Client: Which surface of the target does this binder cover?

Consultant: A mostly helical face, with adjoining loop and strand residues, on a bacterial DUF4250 domain-containing protein. Everything I say about structures and binding is computed, not measured.

Client: Here is the target: MAFENLSKMDPYILLSMVNMKLRDFDDHDLDSFCATYEINREELEKKLKDAGFEYDPETNQFKYNSL

And the starting antibody Fv: VH: EVQLQESGPSLVKPSQTLSLTCSVTGDSSTLVLWNWIRKFPGNKLEYMGYIASSGHKYYNPSLESRISITRDTSKNQYYLQLNSVTTEDTATYFCARIELDDNYMYWGQGTTLTVSS VL: QAVVTQESALTTSPGETVTLTCRSSTGAVTDGYFANWVQEKPDHLFTGLIGGTSYRVPGVPARFSGSLIGDKAALTITGAQTEDEAIYFCALSYYRTYVFGGGTKLTVL

I number each chain sequentially, with HC for heavy and LC for light.

The first round is HC L100S + LC Y95W. HC L100 rests against target Y12 and S16, and LC Y95 against target K8. Does the variant lose or gain affinity?

Consultant: It is predicted to lose affinity. No reliable pose emerges, so I can't describe new contacts or blame either mutation alone.

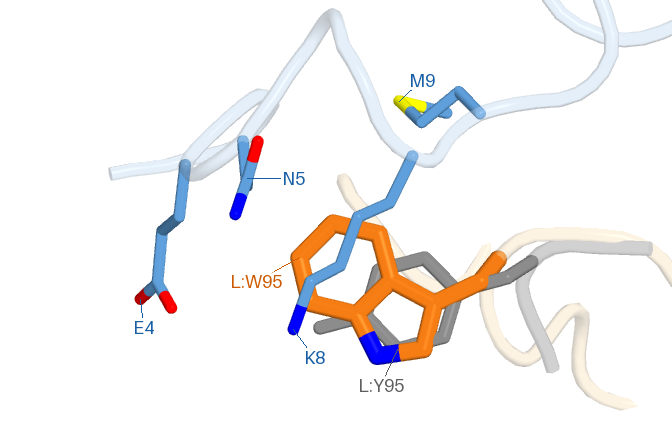
LC Y95W near target E4, N5, K8 and M9, with the old side chain gray, the new one orange and target residues blue. Only one of the repeated predictions is pictured each time, with dashes for its possible hydrogen bonds; only those that persist from model to model count as bonds in the text.

Client: LC D31 forms a salt bridge with target K21. Could LC D31R weaken the interaction?

Consultant: Yes, it likely weakens it greatly. The pose is uncertain, but arginine beside that lysine would plausibly turn attraction into repulsion.

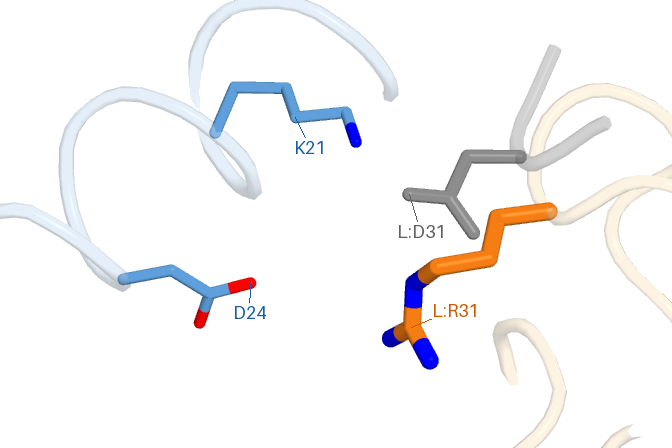
LC D31R with target K21 and D24.

Client: HC S29 has no stable target contact, and LC G32 grazes target A2 and M17. Does HC S29I + LC G32D enhance binding?

Consultant: Yes, predicted binding improves, making this the parent sequence. LC D32 settles against target A2, HC I29 makes no lasting contact, and LC D31 stops packing against target K21. The added contact may help, but the mutations aren't tested separately.

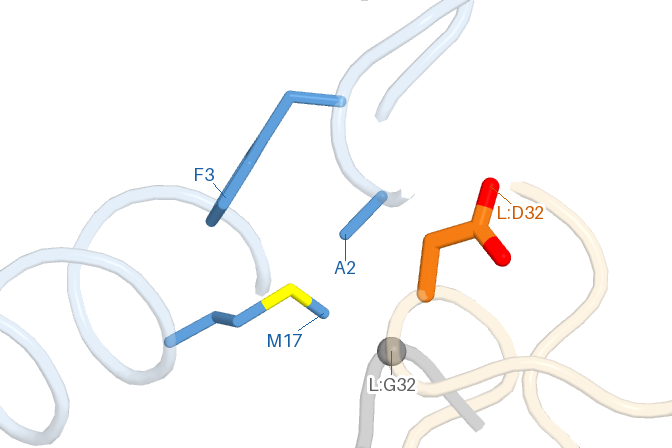
LC G32D with target A2, F3 and M17.

Client: HC S54 hydrogen-bonds to target Y12, while HC E99 has no consistent contact. Does HC S54T + E99D hold on more tightly?

Consultant: Seemingly not; its modelled grip stays similar, so the parent sequence stands. HC T54 keeps the bond and packs against target Y12 and Y64. HC D99 finds no partner, and HC D102 loses its salt bridge to target R23. Gain and loss may cancel.

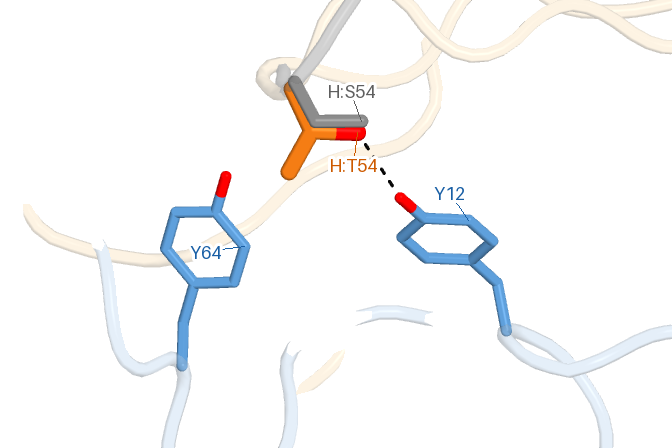
HC S54T with target Y12 and Y64.

Client: LC T97 doesn't steadily touch the target. Would I regret ordering LC T97S?

Consultant: Not really; expected binding is about unchanged, and we keep threonine. Serine makes no stable contact either, so the missing methyl probably matters little.

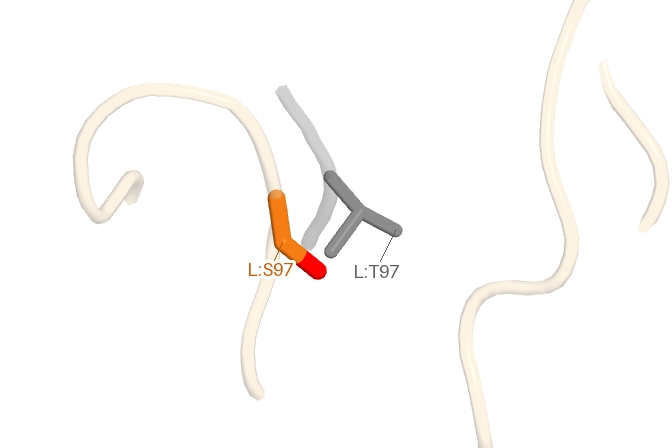
LC T97S, with no target residue close enough to draw.

Client: HC D101 has a backbone hydrogen bond to target R23, and HC D102 a salt bridge to it. Does HC D101W + D102Y bind better or worse than the parent sequence?

Consultant: Worse; predicted binding drops. Both rings lie against target R23, and the tryptophan keeps the backbone bond and reaches target Q61. However, the salt bridge disappears, and LC Y55 leaves target M20. Aromatic packing seems a poor substitute for negative charge beside this arginine.

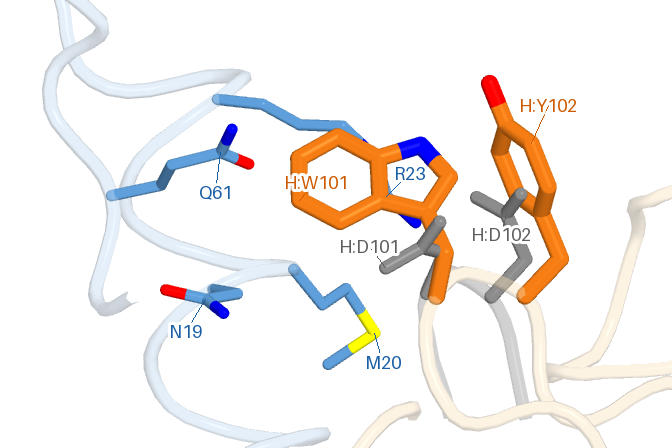
HC D101W + D102Y with target N19, M20, R23 and Q61.

Client: LC Y98 leans on target I13. Does LC Y98V lose or gain affinity?

Consultant: Neither, by prediction, so it isn't adopted. The shorter valine loses steady contact with target I13, suggesting that this contact contributes little.

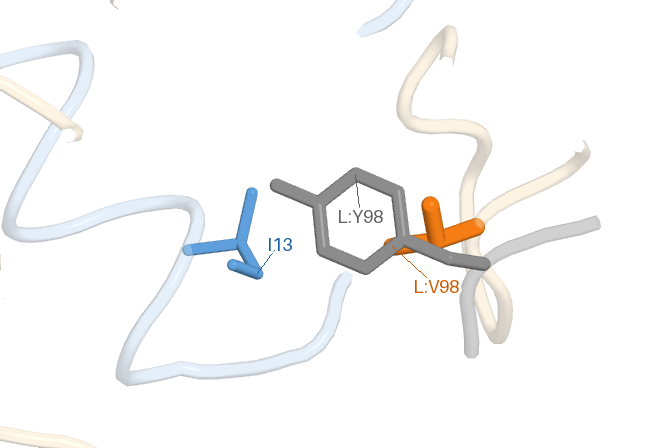
LC Y98V with target I13.

Client: HC L33 sits against target Y12, and LC Y98 against target I13. Could HC L33F + LC Y98A weaken the interaction?

Consultant: Yes, it likely does. Phenylalanine still meets target Y12, while alanine loses target I13. Valine's tolerated loss of that contact casts suspicion on the bulkier phenylalanine, though alanine might also leave the binder's own loops less supported.

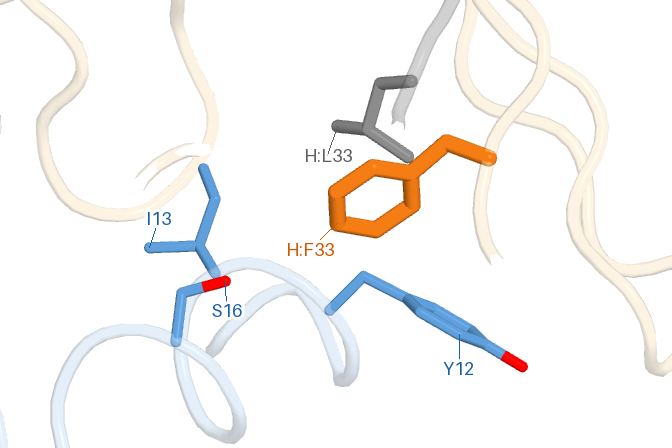
HC L33F with target Y12, I13 and S16.

Client: HC Y50 packs against and hydrogen-bonds to target D10, and HC A52 nestles against target Y12. Does HC Y50K + A52M enhance binding?

Consultant: No, predicted binding falls sharply, with no dependable pose. Lysine could in principle pair with aspartate, but removing the tyrosine ring, crowding target Y12 with methionine, or both may disrupt the fit.

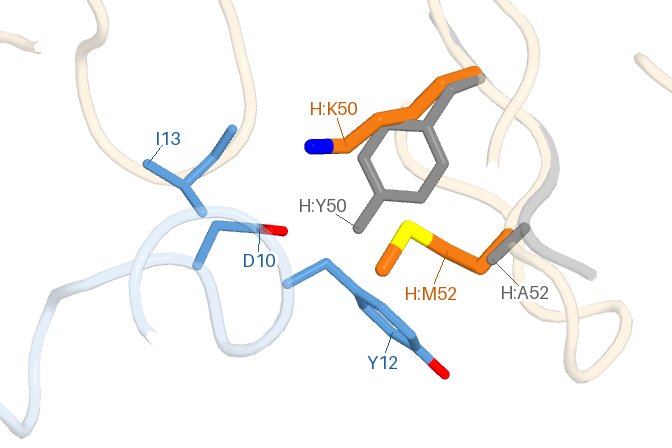
HC Y50K + A52M laid onto the earlier design's pose, with target D10, Y12 and I13.

Client: HC L100 touches target Y12 and S16, and its backbone hydrogen-bonds to the latter. Does HC L100I hold on more tightly?

Consultant: Seemingly not; its modelled grip loosens. Isoleucine keeps those contacts and adds target L15, while LC Y98 loses target I13. The contacts don't readily explain the drop; branching nearer the backbone may suit this loop less well.

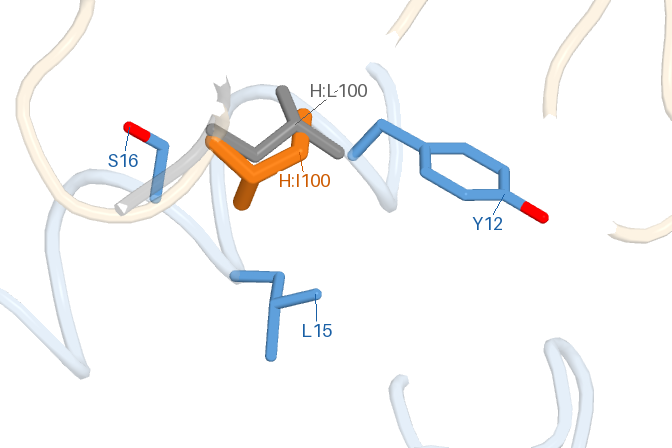
HC L100I with target Y12, L15 and S16.

Client: LC Y55 lies against target M20 and hydrogen-bonds to target D24, while LC R96 rests on target D10. Would I regret ordering LC Y55M + R96Y?

Consultant: Probably; expected binding gets worse. Methionine only brushes target M20 and has no hydroxyl for target D24. LC Y96 packs against target K8 and bonds to its backbone, but leaves target D10 and carries no positive charge. Either mutation could be responsible.

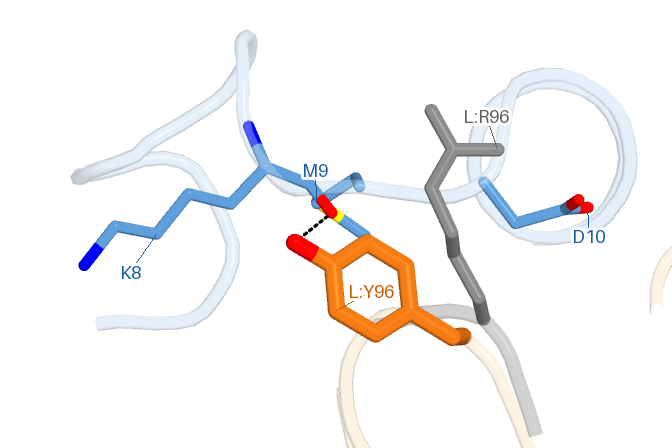
LC R96Y with target K8, M9 and D10.

Client: Back to HC S54 and its hydrogen bond to target Y12. Does HC S54T alone bind better or worse?

Consultant: Better; predicted binding improves, and this becomes the parent sequence. Threonine keeps the bond and adds packing against target Y12 and Y64, though LC Y95 loses target M9. Its extra methyl probably fills space beside those rings. Here the HC D102 salt bridge survives, suggesting HC E99D offset the benefit earlier.

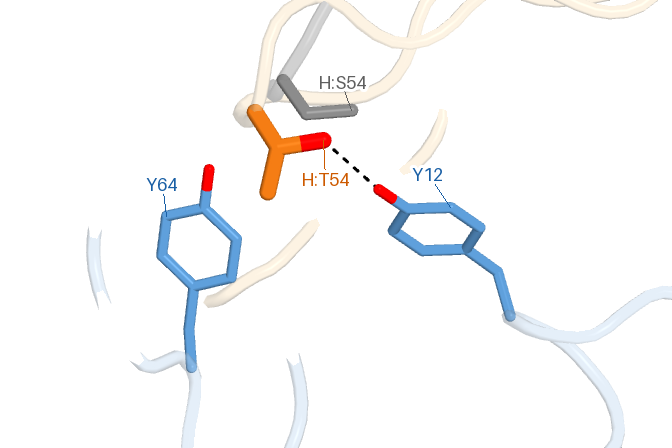
HC S54T with target Y12 and Y64.

Client: HC L100 still packs against target Y12 and S16, while LC R96 now only skims target K8, M9 and D10. Does HC L100S + LC R96Y lose or gain affinity?

Consultant: It is predicted to lose a great deal. Serine keeps only the backbone bond to target S16, LC Y96 rests on target D10, and LC D31 loses its salt bridge to target K21. Losing leucine's hydrophobic packing is a plausible cause, although neither mutation is isolated.

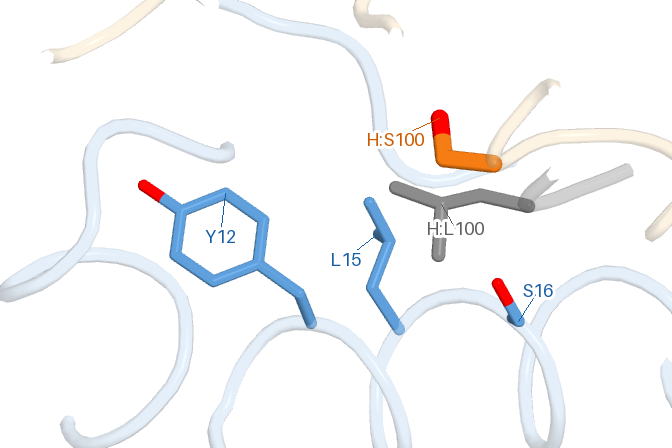
HC L100S with target Y12, L15 and S16.

Client: HC A52 contacts target Y12, and LC Y98 contacts target I13. Could HC A52G + LC Y98F weaken the interaction?

Consultant: Yes, it likely weakens it severely. Phenylalanine retains target I13, but glycine loses target Y12, and HC L100 shifts its packing from target S16 to L15. Since LC position 98 tolerates valine, I suspect the glycine, which removes a methyl and may loosen its loop.

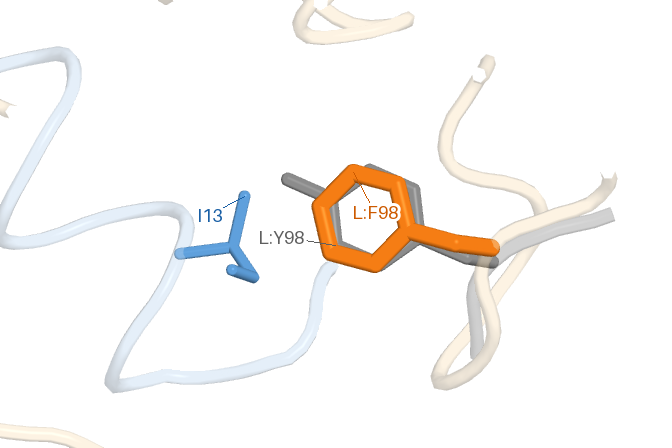
LC Y98F with target I13.

Client: Neither HC V32 nor HC E99 has a steady target contact. Does HC V32D + E99D enhance binding?

Consultant: Yes, it is predicted to, and both mutations are kept. HC D32 makes no stable contact, and HC D99 only grazes target S16. Elsewhere, HC L31 gains target Y64, HC H56 gains target P11, and LC Y95 regains target M9. Meanwhile HC T54 stops packing against target Y12, LC Y98 leaves target I13, and the LC D31 salt bridge is lost. The benefit may come indirectly through loop shape; the contacts don't settle it.

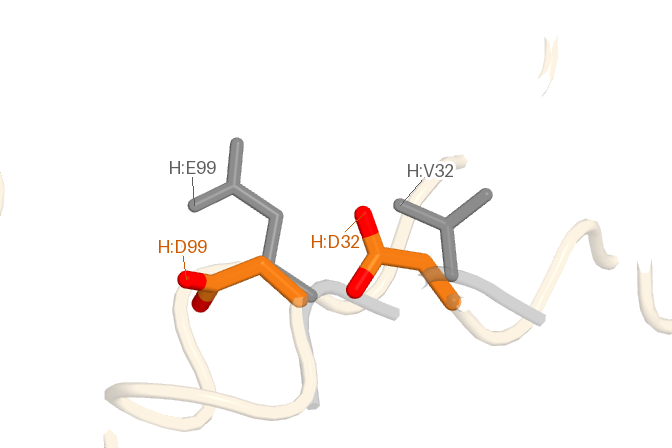
HC V32D + E99D, with no target residue close enough to draw.

Client: Which design is best overall?

Consultant: That one, carrying HC S29I + V32D + S54T + E99D and LC G32D. Its predicted binding is far better than the starting design's, with moderate confidence in the interface.

Its sequence is: VH: EVQLQESGPSLVKPSQTLSLTCSVTGDSITLDLWNWIRKFPGNKLEYMGYIASTGHKYYNPSLESRISITRDTSKNQYYLQLNSVTTEDTATYFCARIDLDDNYMYWGQGTTLTVSS VL: QAVVTQESALTTSPGETVTLTCRSSTGAVTDDYFANWVQEKPDHLFTGLIGGTSYRVPGVPARFSGSLIGDKAALTITGAQTEDEAIYFCALSYYRTYVFGGGTKLTVL

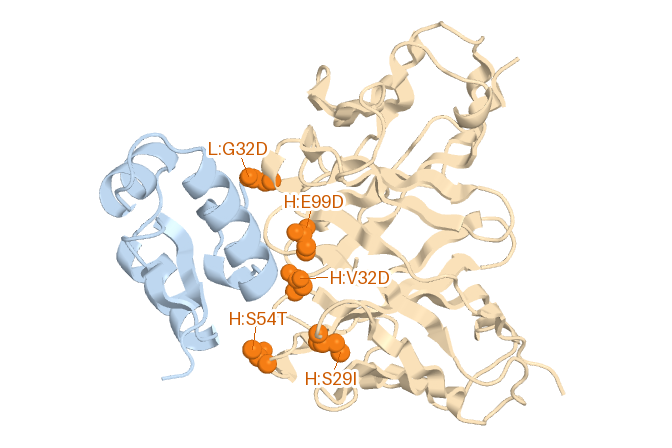
The final complex, with the target pale blue, the binder pale orange and side chains that differ from the start as orange spheres.

Client: So what does this target want from a binder?

Consultant: The predictions favor a close fit around target Y12: leucines at HC 31, 33 and 100, a small alanine at HC 52, and threonine at HC 54, offering both a hydrogen bond and packing against target Y64.

Around that, they favor keeping HC Y50 and H56 as hydrogen-bond partners for target D10, LC Y95 and R96 along target K8 to D10, and acidic HC D102 opposite target R23. Aromatic LC F34 and Y55 cover target M20, with the tyrosine also bonding to target D24. LC 97 and 98 appear more forgiving.

The clearest things to avoid are arginine at LC 31, facing target K21, and isoleucine at HC 100. From paired mutations, and so less certainly, the predictions also disfavor resizing HC 52, serine at HC 100, tyrosine at LC 96, and aromatics in place of the aspartates beside target R23.